A lone tryptophan, set in a helix, marks the site addressed here on a DNA-binding protein from Hyphomicrobiales. The site also offers phenylalanines, aliphatic side chains, charged residues and a loop bearing glycine and glutamine. The binder is an antibody Fv. All structures are computed, and each effect on binding is a judgement drawn from the modelled interface, not a measurement.

Target sequence: MSKSATPLAGANGSGLPLAQDLMTGAPAIAAFMFGQDTETNRRRVYHAADKLGLPCFKLGGSLCARRSTILRWIEQQENAA

Starting design: VH: QVQLQESGPGLVKPSETLSLTCTVSGFFSSFSFIHWVRQAPGKGLEWLGVIDLDGDTNYNTPFTSRLTISVDTSKNQFSLKLSSVTAADTAVYYCARQLVGPMDHWGQGTLVTVSS VL: EIVLTQSPDFQSVTPKEKVTITCRASQSVGSNLHWYQQKPDQSPKLLIKHATDLESGIPSRFSGSGSGTDFTLTINSLEAEDAATYYCQQNKALPDTFGQGTKLEIK

Backbone model:
Amino acid sequence: MSKSATPLAGANGSGLPLAQDLMTGAPAIAAFMFGQDTETNRRRVYHAADKLGLPCFKLGGSLCARRSTILRWIEQQENAA
Amino acid sequence: QVQLQESGPGLVKPSETLSLTCTVSGFFSSFSFIHWVRQAPGKGLEWLGVIDLDGDTNYNTPFTSRLTISVDTSKNQFSLKLSSVTAADTAVYYCARQLVGPMDHWGQGTLVTVSS
Amino acid sequence: EIVLTQSPDFQSVTPKEKVTITCRASQSVGSNLHWYQQKPDQSPKLLIKHATDLESGIPSRFSGSGSGTDFTLTINSLEAEDAATYYCQQNKALPDTFGQGTKLEIK
């Protein structure tokens, strides 16, 4: 089965193709959200995914997320406050 | 909407302690960080340090012996204290919120002048 | 400590021209590089987050590109209100650091 990566340009306000929008693994998500990939920041990612509704999904056992989806989720949280 | 407001004395004598408060209103997530950044007149931005809601801090290296950043979560207030000030500490002091990635909201800043 | 070096330090520009500002990091920062605009007597204002993501409310004439060590902020058709000082900032490694700033003035 062949896989095809089609960039999702501009659809979510990020301007990034999907391949550049996708993060795989808690280390990448922690670096994106908190700056550094540390054990503490990885735990924050897992906590947010498990308990706070951070929009993540699993791919081959790795926790994954799109930058654009996380940013949109943050905006929704602030608008509801 | 998140808003940040710095407050404190505008004039501090040399060798004394500069003390500022950042009051945060609006939404504030449990994984938010508050940064302090200063800017000497006519100069660039200088990062001082950061604190999370648990009180964990990181300070820029030149300031580790003089800088204290703290939080009072019951009042949504973050404090900065810089001891043993000199004229070189004259600057506009900002607090700024980090939620995901950058400092996305900044206070208006407060000028602190160190002078006899 | 990761040093960010901006170029140029100063540029006098004509309205409607394309302006490019660069930021070079002394070590890779991945995409943890952000751009701020500061007008005289104002607080810094976030323009671009994570190297390429335009902040909500920022005009589309602003864009960011790059990853790793080499980053660019572009203003595709300069307007008079874009006269300001621009800073890059990294949060990949503590301490957070800023570039020295690039001041844009209108001819």

Numbering is sequential along each chain shown, and binder residues are marked heavy or light.

When light Lys92Ser is introduced into the starting design, the complex is predicted to be far tighter. This CDR-L3 position only grazes target Gly35 and Gln36 with either side chain, so the contacts do not explain the gain. A small, neutral residue may simply sit more comfortably beside the target loop. The mutation is carried forward.

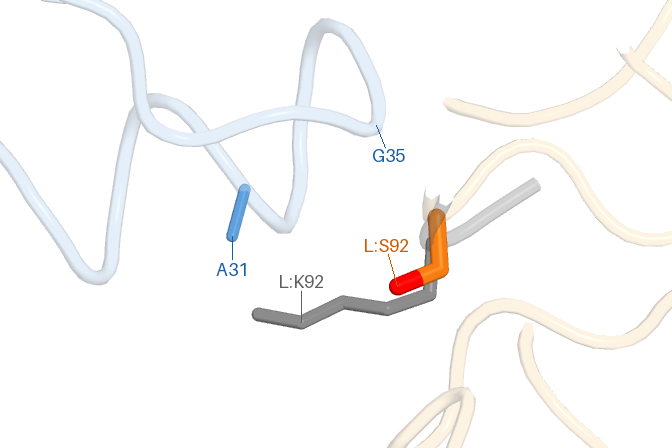
Light Lys92Ser near target Ala31 and Gly35, with the old side chain gray, the new one orange and target residues blue. Throughout, dashed lines are the polar contacts of just the one model drawn; the text follows the consensus of the predictions, so the two can differ.

The binder is next altered by heavy Phe31Leu, and its modelled grip tightens. In CDR-H1, the phenylalanine lies against target Met33, Phe34, Leu52, Trp73 and Ile74. Leucine gives up target Met33 and Ile74, keeps the rest and adds Ala48, suggesting that a smaller, branched side chain fits this hydrophobic patch better. The leucine is retained.

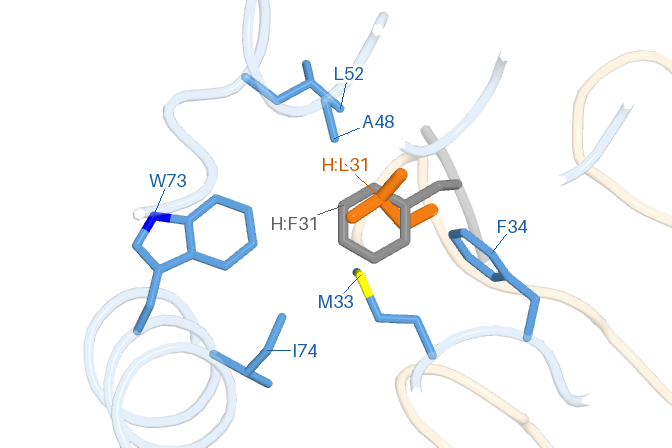
Heavy Phe31Leu among target Met33, Phe34, Ala48, Leu52, Trp73 and Ile74.

The heavy Asn58Asp variant is compared with the best design so far, and its predicted binding is judged worse. Neither residue at this CDR-H2 position makes a lasting contact with the target. The added negative charge may be responsible, although no contact shows how. Asparagine stays.

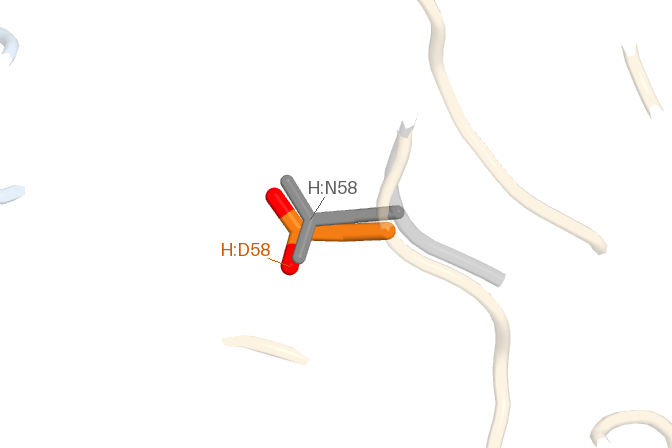
Heavy Asn58Asp, with no target residue near enough to be drawn.

The heavy Gln98Leu mutation severely compromises predicted affinity. The CDR-H3 glutamine hydrogen-bonds to the backbone of target Phe34, whereas leucine merely brushes target Met33. A hydrocarbon side chain cannot satisfy a polar backbone group, which probably contributes to the loss. The mutation is dropped.

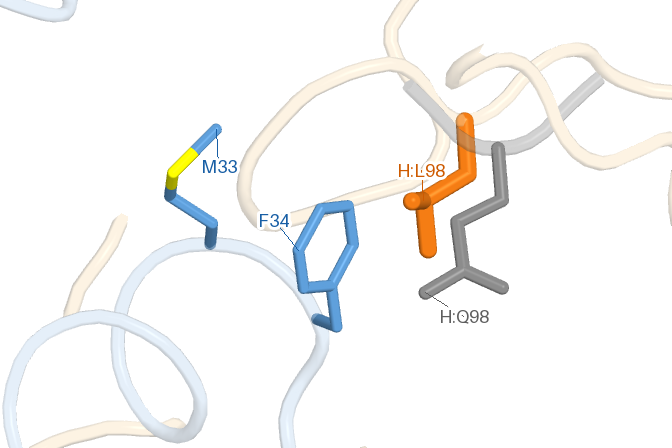
Heavy Gln98Leu beside target Met33 and Phe34.

If light Leu94Ala is made, the binder is expected to bind worse. Leucine in CDR-L3 rests against target Gln36, which alanine scarcely reaches, and the backbone hydrogen bond from light Asn91 to that glutamine also disappears. The leucine may hold the glutamine in position for this bond, and it is kept.

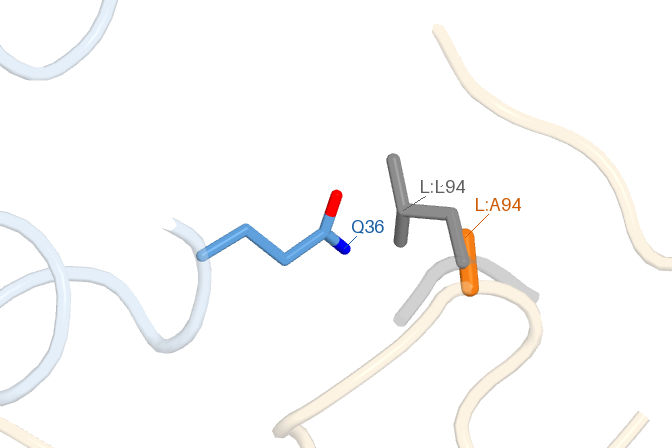
Light Leu94Ala next to target Gln36.

For the light Asn32Leu variant, computed affinity falls relative to the best design so far. The CDR-L1 asparagine hydrogen-bonds to the backbone of target Ala31 and Gly35. Leucine lies against the same residues without bonding to them, and packing appears to be a poor substitute on this exposed backbone. Asparagine remains.

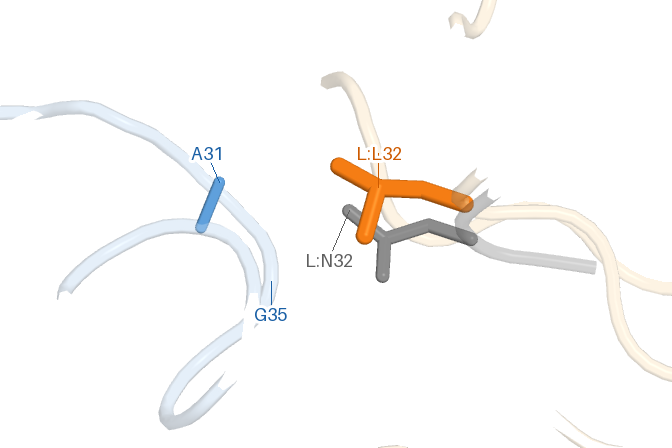
Light Asn32Leu alongside target Ala31 and Gly35.

When heavy Leu31Ser is introduced, the modelled complex is far weaker. Leucine nestles among target Phe34, Ala48, Leu52 and Trp73, but the serine variant cannot be placed reliably on the target, so its contacts are unknown. Since both phenylalanine and leucine are accommodated, this patch seems to need nonpolar bulk. Leucine stays in place.

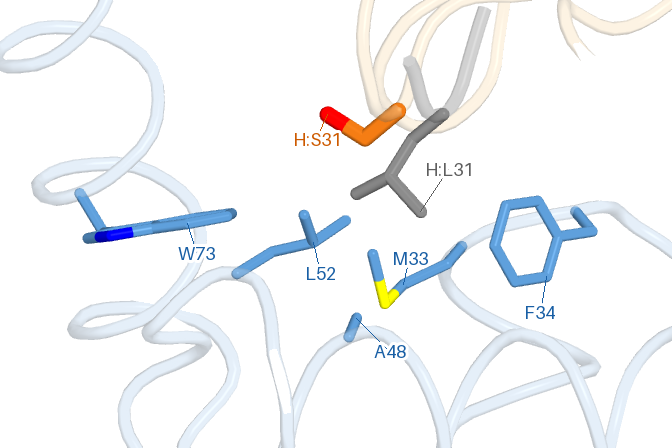
Heavy Leu31Ser with target Met33, Phe34, Ala48, Leu52 and Trp73.

In the next step the binder is altered by light Asp96Tyr, and its predicted grip loosens greatly. The CDR-L3 aspartate only skims target Gln36. Tyrosine makes marginal contact with target Phe34 and Gln36, while light Asn91 loses its backbone hydrogen bond to the latter. The large ring may disturb the fit around the target loop, and it is not adopted.

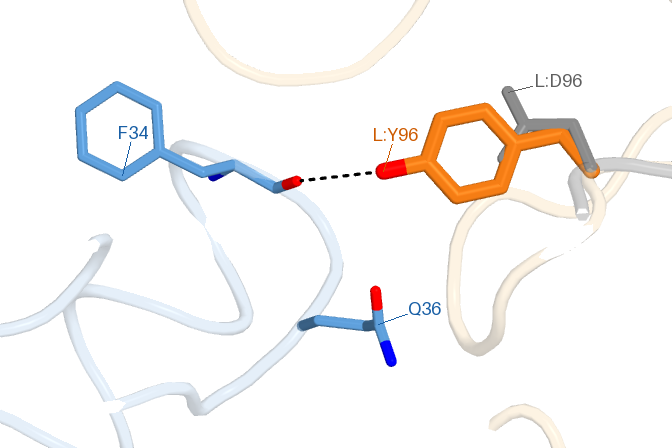
Light Asp96Tyr near target Phe34 and Gln36.

Set against the best design so far, the light His50Leu variant is judged far worse in computed binding. The CDR-L2 histidine both presses on target Phe32 and hydrogen-bonds to its backbone. With leucine, no dependable arrangement of the complex emerges. A flat, polar ring may be needed here, and histidine is retained.

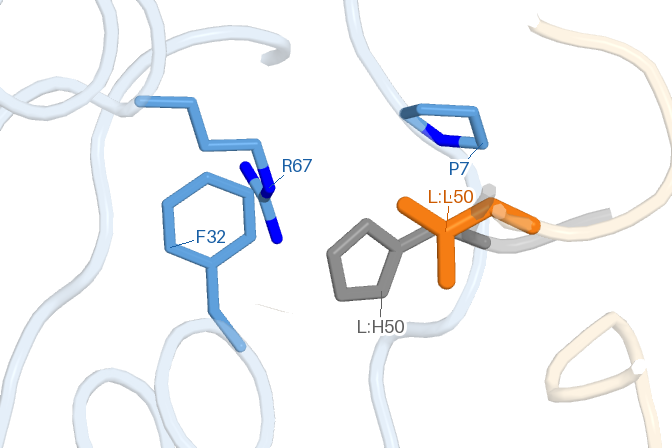
Light His50Leu with target Pro7, Phe32 and Arg67.

The light Asp53Phe mutation boosts predicted affinity. Aspartate in CDR-L2 hardly reaches target Leu16, whereas phenylalanine settles against target Leu16, Arg67, Ser68 and Leu71, plausibly burying surface that a short carboxylate leaves uncovered. Elsewhere, light His50 gains contact with target Leu71, and light Ser56 forms a hydrogen bond to target Glu75. In exchange, heavy Phe27 parts from target Gln77, heavy Leu31 parts from target Ala48, and heavy Gln98 loses its bond to the backbone of target Phe34. That bond alone may therefore not explain the earlier cost of heavy Gln98Leu. The phenylalanine is carried forward.

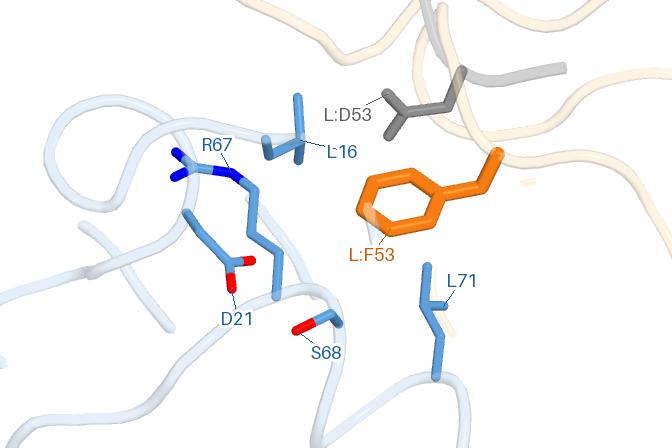
Light Asp53Phe among target Leu16, Asp21, Arg67, Ser68 and Leu71.

If heavy Leu99Lys is made, the binder is predicted to bind worse. Lysine preserves this CDR-H3 position's contact with target Ile74 and adds a salt bridge to target Glu78. Meanwhile, target Glu75 trades its hydrogen bond with light Ser56 for a salt bridge with light Lys49. The new ion pairs may not repay the cost of stripping water from a charge beside a hydrophobic residue. Leucine is kept.

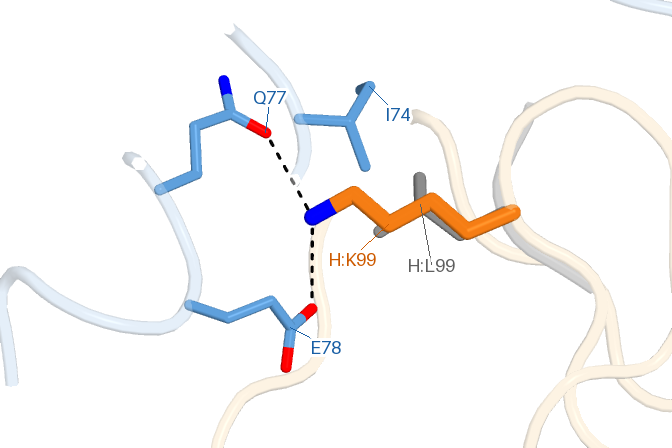
Heavy Leu99Lys beside target Ile74, Gln77 and Glu78.

For the light Ser56His variant, computed affinity stays about level. The CDR-L2 serine hydrogen-bonds to target Glu75, while histidine leans against it instead. The two interactions appear to be of similar worth, and serine remains.

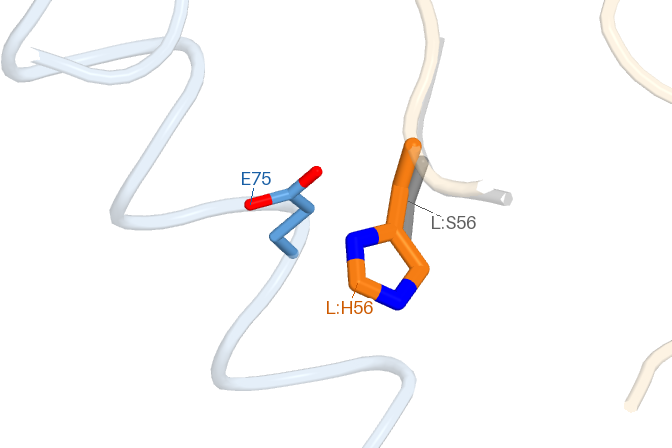
Light Ser56His next to target Glu75.

When light His50Phe is introduced, the complex is predicted to be far weaker. In the best design so far, histidine lies against target Phe32 and Leu71, although its earlier hydrogen bond is no longer seen. The phenylalanine variant yields no trustworthy placement. Taken with the leucine result, this suggests that neither hydrophobicity nor aromaticity suffices, and that the compact shape or polarity of histidine matters. The mutation is set aside.

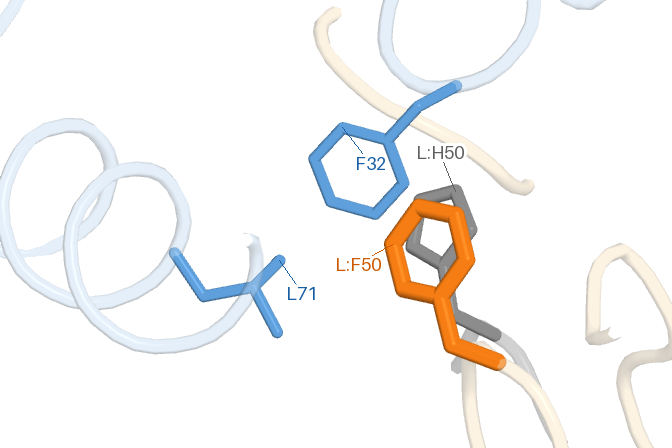
Light His50Phe near target Phe32 and Leu71.

The binder is altered by light Thr52Met, and its modelled grip is essentially unchanged. Threonine in CDR-L2 has only glancing contact with target Leu16, and the longer methionine packs against it. That leucine belongs to a loop, whose possible mobility could limit the value of the contact. Threonine stays.

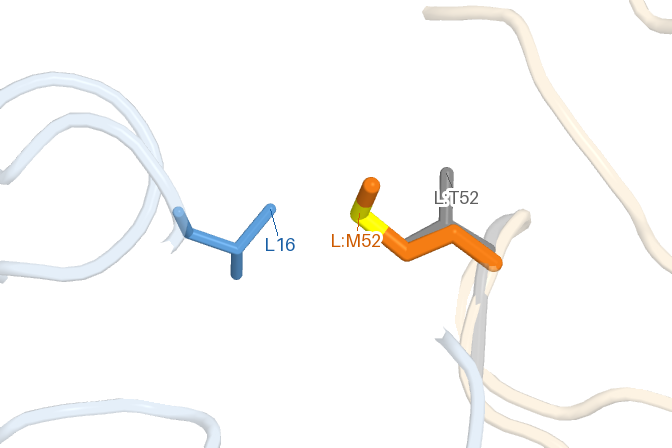
Light Thr52Met beside target Leu16.

The light Ala93Phe variant is compared with the best design so far, and its predicted binding is judged roughly equivalent. Either side chain at this CDR-L3 position just grazes target Gln36, so the ring seems to find little to cover. Heavy Phe27 regains contact with target Gln77, without evident benefit. Alanine is retained.

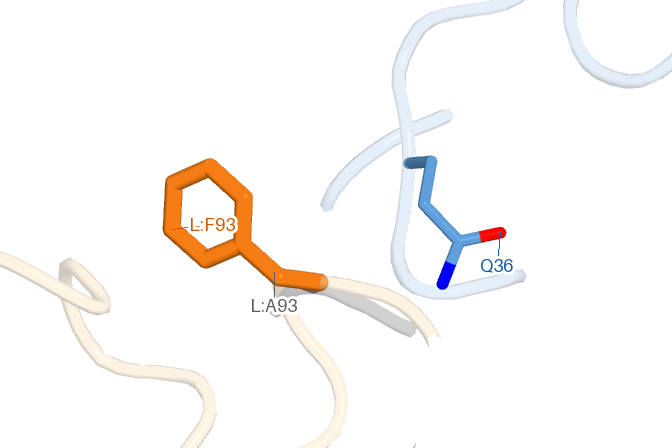
Light Ala93Phe near target Gln36.

The best design overall is light Lys92Ser + heavy Phe31Leu + light Asp53Phe. It is predicted to bind far better than the starting design, and its interface is modelled with confidence.

Final design: VH: QVQLQESGPGLVKPSETLSLTCTVSGFFSSLSFIHWVRQAPGKGLEWLGVIDLDGDTNYNTPFTSRLTISVDTSKNQFSLKLSSVTAADTAVYYCARQLVGPMDHWGQGTLVTVSS VL: EIVLTQSPDFQSVTPKEKVTITCRASQSVGSNLHWYQQKPDQSPKLLIKHATFLESGIPSRFSGSGSGTDFTLTINSLEAEDAATYYCQQNSALPDTFGQGTKLEIK

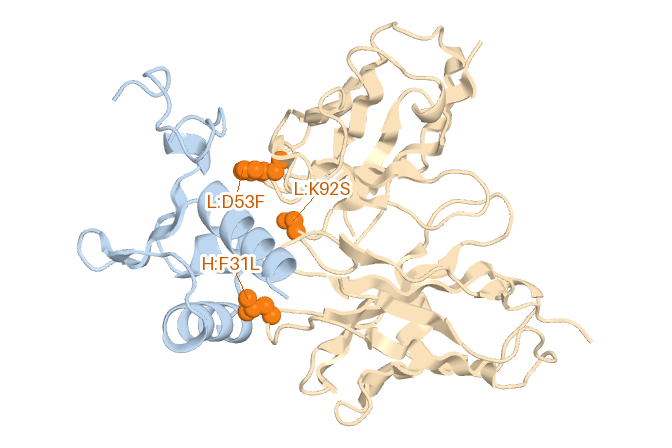
The whole final complex, with the target pale blue, the binder pale orange and the side chains that differ from the start as orange spheres.

The predictions favor hydrophobic side chains over the target's helices: leucine at heavy 31 against target Phe34, Leu52 and Trp73, phenylalanine at light 53 against the patch around target Leu71, and leucine at heavy 99 against target Ile74. Along target Ala31 to Gln36 they mostly favor polar residues, namely light Asn32, light His50, light Asp96, heavy Gln98 and a small serine at light 92, with light Leu94 supporting target Gln36. The modelled interface also rests on positions not varied here, including packing by heavy Phe27, Phe33 and Val100, a backbone hydrogen bond between heavy Gly101 and target Met33, and salt bridges from heavy Asp52 and Arg97 to target Arg44 and Glu78, respectively.

Light 52, 56 and 93 accept the larger residues tried, with no predicted gain. The predictions disfavor hydrophobic replacements at light 32, light 50 and heavy 98, small side chains at heavy 31 and light 94, a bulky ring at light 96, aspartate at heavy 58, and lysine at light 92 or heavy 99, even when it supplies a salt bridge.